The binder covers a two-part surface on Campylobacter Cas2, a CRISPR-associated endoribonuclease: a largely hydrophobic C-terminal strand and a neighbouring patch of charged helices and loops.

Target sequence: MRYLICYDIENSKNRTKLFERLKDFGLLAVQKSVFYGELSRADKLAIKELLSKYCAKSDKAIIASVNLDFNDTLGYTKECFESKIYEII

The starting design, an 88-residue minibinder: MSEEELLEEVLRLARRIARREVRRVKRRLGERARDYEFTARLRINPATGEIIFSAYAIRGDGEVERYLRISARDMREAIRELRRELRQ

A model of the two together, with the target as the first chain:
Amino acid sequence: MRYLICYDIENSKNRTKLFERLKDFGLLAVQKSVFYGELSRADKLAIKELLSKYCAKSDKAIIASVNLDFNDTLGYTKECFESKIYEII
Amino acid sequence: MSEEELLEEVLRLARRIARREVRRVKRRLGERARDYEFTARLRINPATGEIIFSAYAIRGDGEVERYLRISARDMREAIRELRRELRQ
């Protein structure tokens, strides 16, 4: 299932750490604090834990299940949404 | 090597590293490793050619144990980096 993950984190160190961790899940950084991609149920739970870890009391985050149509985007190339993922284990 | 042959070699090396990392993490976690699912993935960005290999263990409640990440700009660099990793 495909998701958008959006966060608004004030602390720059925490924001950078979360960014790097989200890349490890095979997600694409489509905007500064917005990731997009396909996640398993387990990956979604893991990301929920990561958000809880790096978000302070005043920070905000959203995980949204989405049906993203490339034709409804502006300023993107088709390749932005065409990552290949190989499951090794 | 053709592009397909390069990809096959990258995947072969990634599998070897992933299996090695599973063994290493099981040794570190002991009996608690049963609570974790091991994941290893290779991602290729078609726009840049960037390759990211990641391997981590994940528990059913979402706790993550990250243990390896390797990135490369193309397949040949990925092969070199993965081979270097296997020597460690």

The binder's first strand pairs with target residues Lys84 to Ile89, its first helix lies against their side chains, and its second and third strands reach toward target Asp24 and Phe25. All structures here are predicted, and every binding outcome is computed from them rather than measured. Each round makes one or two swaps in the reference, the best design so far.

## Round 1: Arg41 and Arg43

What happens with isoleucine in place of Arg41 and aspartate in place of Arg43, both on the binder's first strand? The pair is expected to reduce affinity. Arg41 forms salt bridges with target Asp43 and Glu87, which isoleucine cannot make, and the added acid may suit those neighbours poorly. The variant cannot be placed reliably, so this remains an inference.

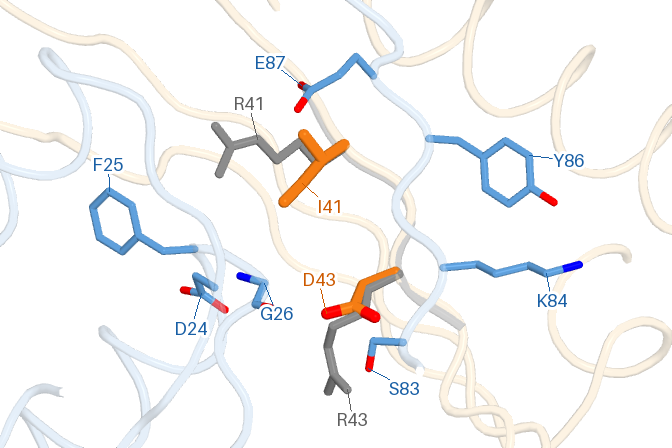
Isoleucine 41 and aspartate 43 overlaid on the earlier pose near target Phe25, Gly26 and Glu87, with old side chains gray, new ones orange and target residues blue. Here and below, any dashes link polar atoms that lie close in one sampled model; the description keeps to bonds found in a majority of the models.

## Round 2: Ile44

Does tyrosine in place of Ile44, further along that strand, help? Predicted binding is about the same, and the reference stays. Packing against target Tyr86 disappears, but the backbone hydrogen bond to target Lys84, which needs no particular side chain, survives.

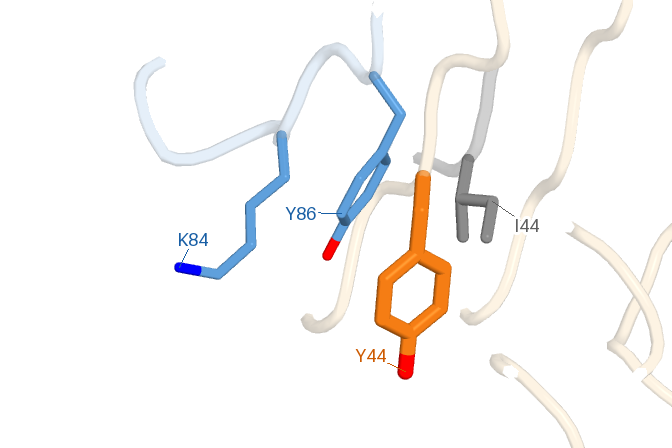
Tyrosine in place of Ile44, beside target Lys84 and Tyr86.

## Round 3: Tyr56 and Arg66

How about phenylalanine in place of Tyr56 on the second strand, with lysine in place of Arg66 on the third? This is predicted to boost binding and becomes the reference. The ring still rests against target Phe25 but loses its hydrogen bond to target Asp43, suggesting the hydroxyl is dispensable. Position 66 makes no lasting contact either way, so the contacts leave the gain unexplained.

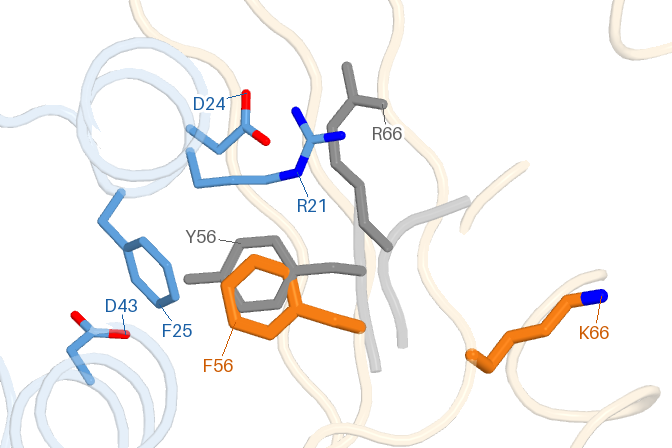
Phenylalanine 56 and lysine 66, with target Arg21, Asp24, Phe25 and Asp43.

## Round 4: Leu11 and Glu50

What follows from histidine in place of Leu11 in the first helix and proline in place of Glu50 on the second strand? The variant is expected to be a weaker binder, and its placement is uncertain. Histidine is more polar than the leucine lying against target Tyr86, while proline cannot keep the salt bridge to target Lys23. Either could be responsible.

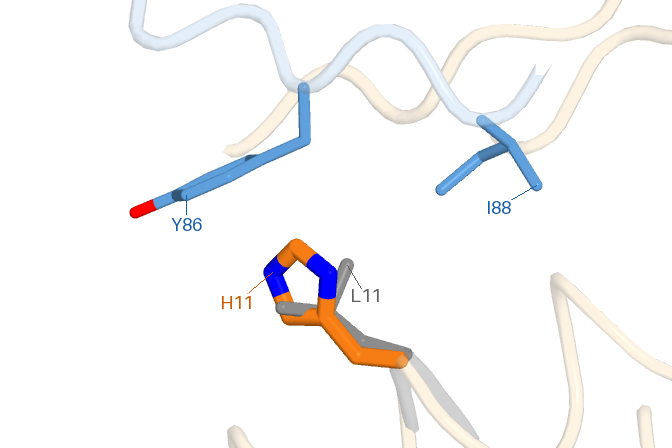
Histidine in place of Leu11, overlaid on the earlier pose near target Tyr86 and Ile88.

## Round 5: Ala40 and Phe56

How does the binder's sheet respond to asparagine in place of Ala40 and valine in place of Phe56? Together they are predicted to diminish binding, and no dependable complex emerges. Asparagine may be too polar where alanine nestles against target Ile88 and Ile89, and valine may be too short to reach target Phe25.

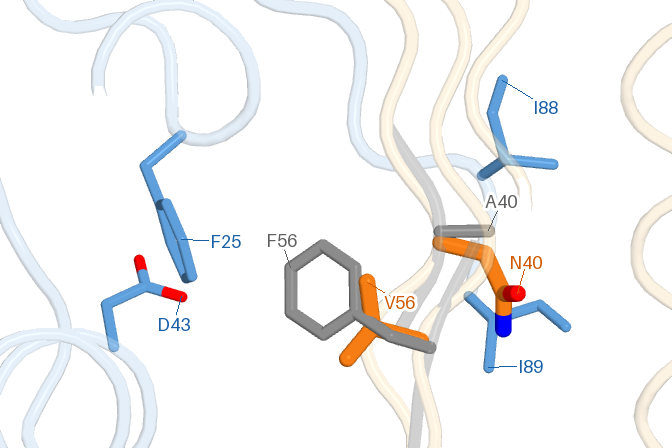
Asparagine 40 and valine 56, overlaid on the earlier pose near target Phe25, Ile88 and Ile89.

## Round 6: Leu42 and Phe56

What about phenylalanine in place of Leu42, on the first strand, with arginine in place of Phe56? This is expected to reduce affinity sharply, leaving the binding geometry unresolved. In the reference, Leu42 meets target Tyr86 through both backbone and side chain. A ring might crowd that pairing, while arginine replaces an aromatic partner of target Phe25 with a charge.

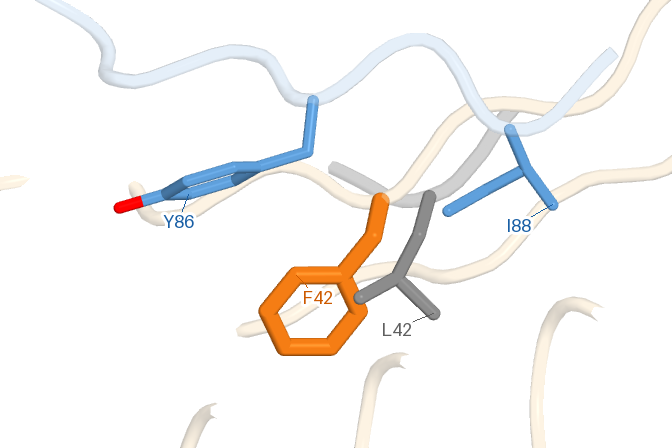
Phenylalanine in place of Leu42, with target Tyr86 and Ile88.

## Round 7: Tyr67

Would arginine in place of Tyr67, on the third strand, make a difference? Expected affinity holds steady, and the swap is not kept. Tyrosine touches and hydrogen-bonds to target Asp24, whereas arginine finds no steady partner despite its complementary charge. The tyrosine's contact therefore seems expendable.

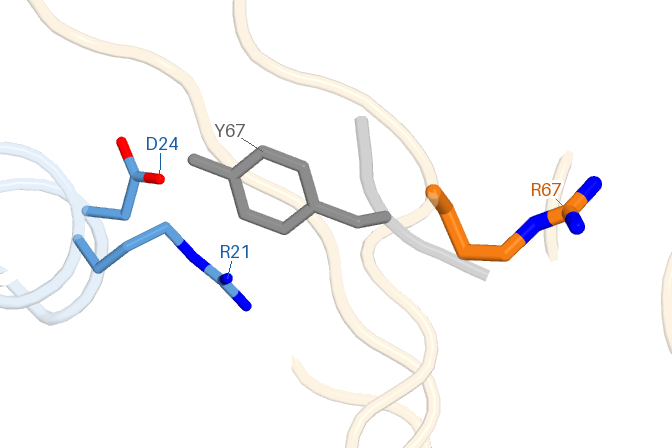
Arginine in place of Tyr67, with target Arg21 and Asp24.

## Round 8: Ser54

And arginine in place of Ser54, on the second strand? It is predicted to diminish binding. Both residues contact target Asp24 and hydrogen-bond to its backbone, but binder Glu50 and Ile52 now lose their hold on target Lys23. The long, positive side chain may push that lysine away.

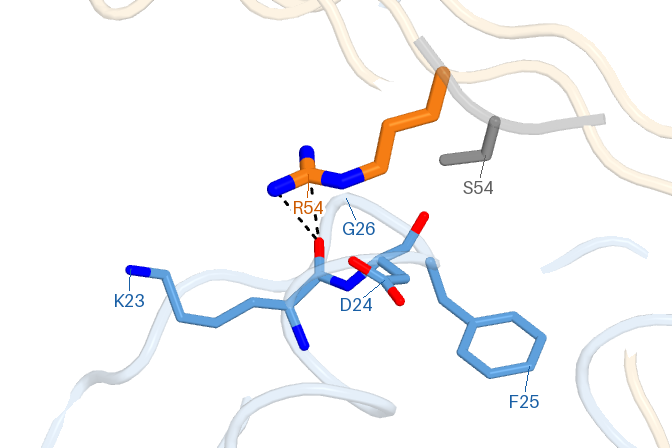
Arginine in place of Ser54, near target Lys23 and Asp24.

## Round 9: Leu11

How does methionine in place of Leu11 fare in the first helix? Predicted affinity is essentially unchanged, so leucine stays. Methionine keeps the contact with target Tyr86 and also reaches target Ile88, suggesting that either hydrophobic side chain serves here.

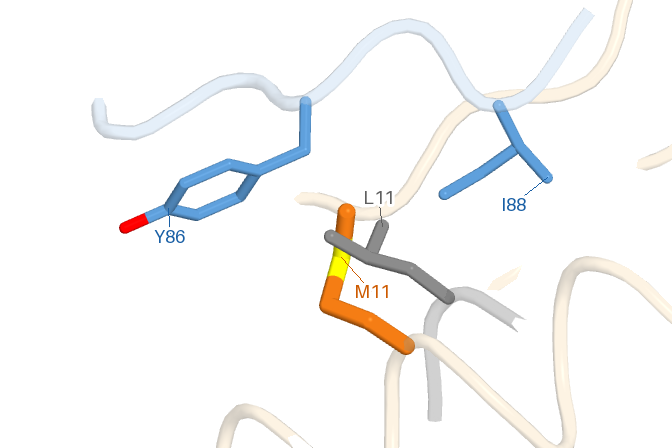
Methionine in place of Leu11, beside target Tyr86 and Ile88.

## Round 10: Ile44

What does valine in place of Ile44 do on the first strand? Binding is predicted to stay level, and isoleucine remains. Like tyrosine earlier, valine gives up target Tyr86 but preserves the backbone bond to target Lys84. The backbone appears to matter more than the side chain.

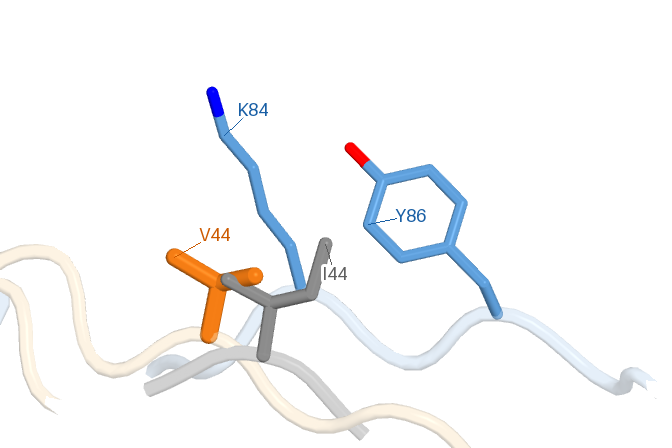
Valine in place of Ile44, beside target Lys84 and Tyr86.

## Round 11: Leu7 and Val22

What if the first helix carries alanine in place of Leu7 and lysine in place of Val22? The result is expected to be a weaker binder. Alanine falls short of target Tyr86, which leucine covers. Lysine contacts target Ile89, which valine only grazes, yet binder Ala40 loses its backbone bond to that residue and binder Ala14 leaves target Ile88. The grip on the target strand probably loosens.

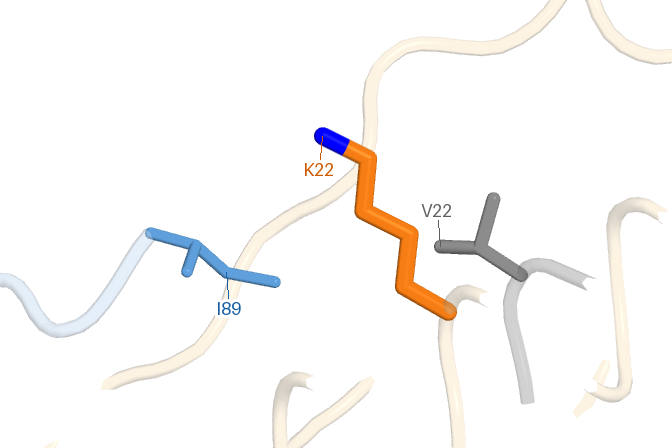
Lysine in place of Val22, beside target Ile89.

## Round 12: Val64

Does serine in place of Val64, on the third strand, change anything? It is expected to enhance affinity and is carried forward. Valine's packing against target Ala46 gives way to a hydrogen bond with target Arg21, while binder Leu42 and Phe53 gain contact with target Ile88. A small polar residue may let the sheet settle more snugly.

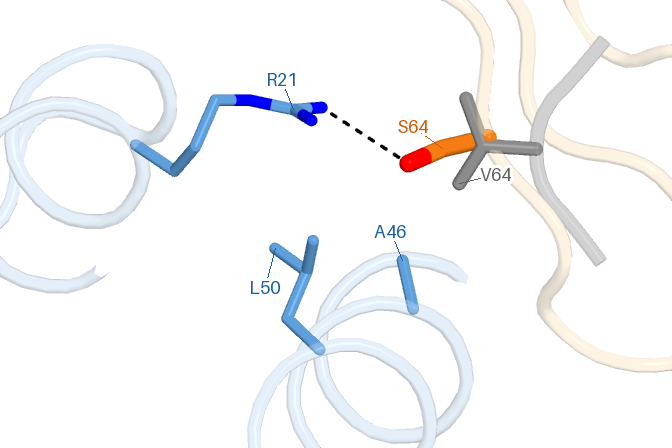
Serine in place of Val64, with target Arg21, Ala46 and Leu50.

## Round 13: Leu42 and Ile58

What comes of tyrosine in place of Leu42 and, on the second strand, alanine in place of Ile58? This is expected to be a much weaker binder, with no trustworthy placement. Leu42 fits against target Tyr86 and Ile88, where a ring may again be too bulky. Alanine probably also sacrifices isoleucine's packing against target Ala42 and Ala46.

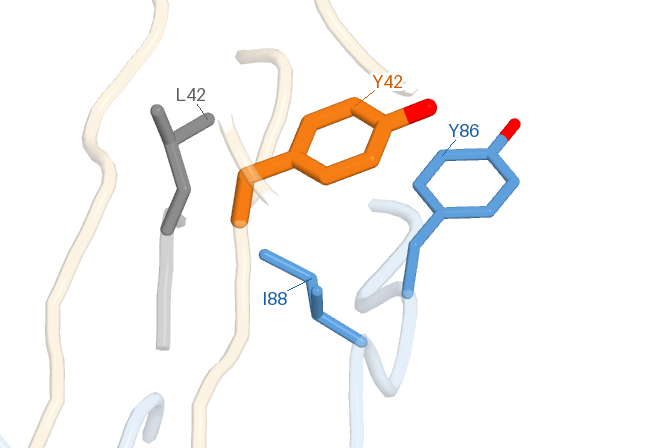
Tyrosine in place of Leu42, with target Tyr86 and Ile88.

## Round 14: Lys66

What happens with arginine in place of Lys66, restoring the third strand's original residue? The swap is predicted to boost binding and joins the reference. Both residues lie against target Arg21 and form a salt bridge with target Asp24, so the contacts do not explain it, though arginine's broad, flat tip may engage aspartate better. This hints that phenylalanine supplies the gain in round 3.

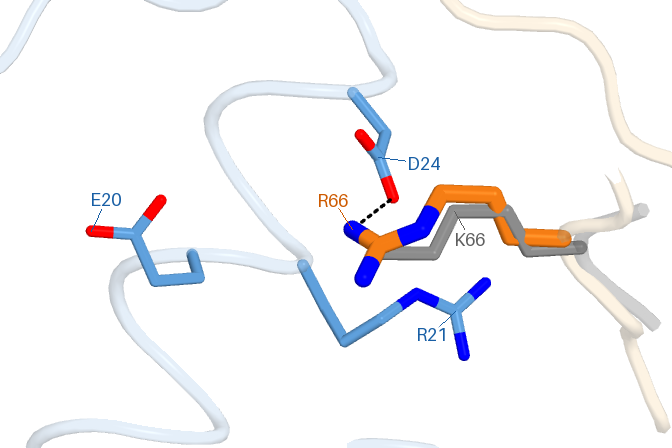
Arginine in place of Lys66, near target Glu20, Arg21 and Asp24.

## Round 15: Arg43 and Asn45

How does the first strand do with asparagine in place of Arg43 and glutamine in place of Asn45? The pair is expected to enhance affinity, and both are kept. Arg43 leans on target Gly26 and Leu28; asparagine retains Gly26, adds target Ile85 and hydrogen-bonds to the backbone of target Lys23. Where Asn45 has no stable partner, the longer glutamine bonds to the backbone of target Leu27 and Ala29. Amides seem well suited to this exposed main chain, although their contributions cannot be separated.

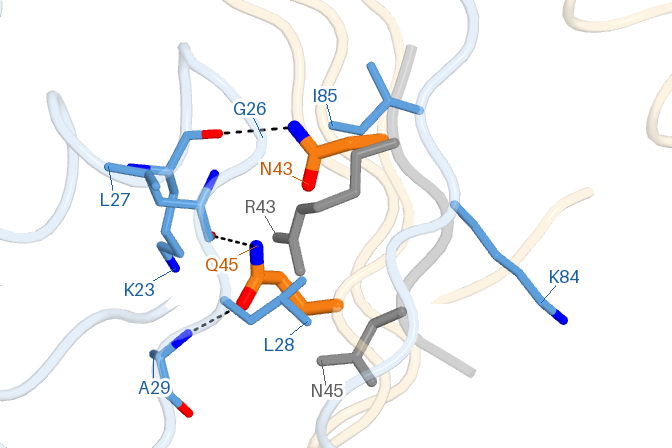
Asparagine 43 and glutamine 45, with target Lys23, Leu27, Ala29 and Ile85.

## Round 16: Arg41 and Arg66

What about phenylalanine in place of Arg41 with lysine in place of Arg66? They are predicted to diminish binding greatly. Phenylalanine touches target Phe25 and Ile85 but forfeits the salt bridges to target Asp43 and Glu87 and a hydrogen bond to the Phe25 backbone. Binder Asn43 also loses target Lys23 and Gly26. Lysine keeps the bridge to target Asp24, though round 14 suggests it shares the blame.

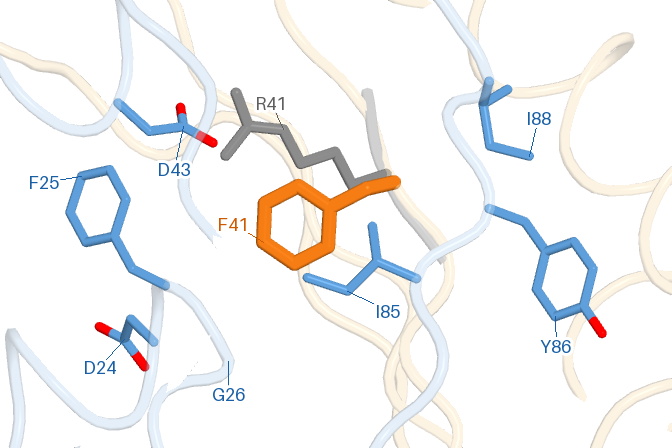
Phenylalanine in place of Arg41, with the old binder overlaid on the new pose, near target Phe25, Asp43 and Ile85.

## What the predictions favor

The best design comes from round 15 and is expected to be a far stronger binder than the start. It carries Asn43, Gln45, Phe56 and Ser64, with Arg66 restored.

Its sequence: MSEEELLEEVLRLARRIARREVRRVKRRLGERARDYEFTARLNIQPATGEIIFSAFAIRGDGESERYLRISARDMREAIRELRRELRQ

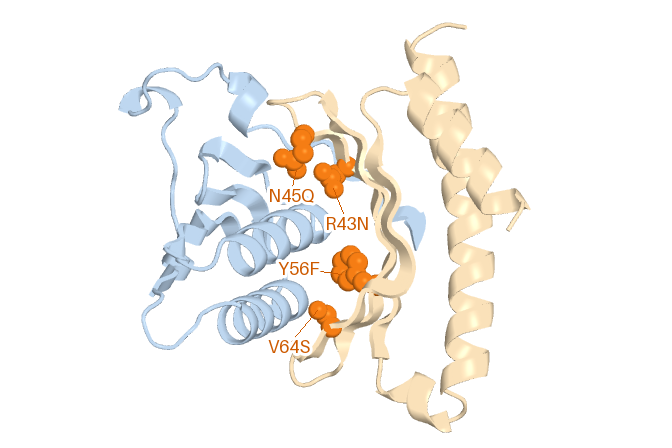
The final complex, with the target pale blue, the binder pale orange and side chains that differ from the start as orange spheres.

The predictions favor a binder strand that pairs through positions 40, 42 and 44 with the target's C-terminal strand. Hydrophobic binder residues, including Leu7, leucine or methionine at 11, Ala40 and Leu42, cover target Tyr86, Ile88 and Ile89, while position 44 tolerates several sizes.

Across the charged patch, they favor binder Arg41 between target Asp43 and Glu87, amides at 43 and 45 for the target's backbone, Phe56 against target Phe25, Ser64 toward target Arg21, and Arg66 beside target Asp24.

They disfavor arginine at binder position 54. On the less certain evidence of paired swaps, they also disfavor hydrophobic replacements at 41, rings at 42, polar residues at 11 or 40, proline at 50, losing the ring at 56, and trimming 7 or 58 to alanine.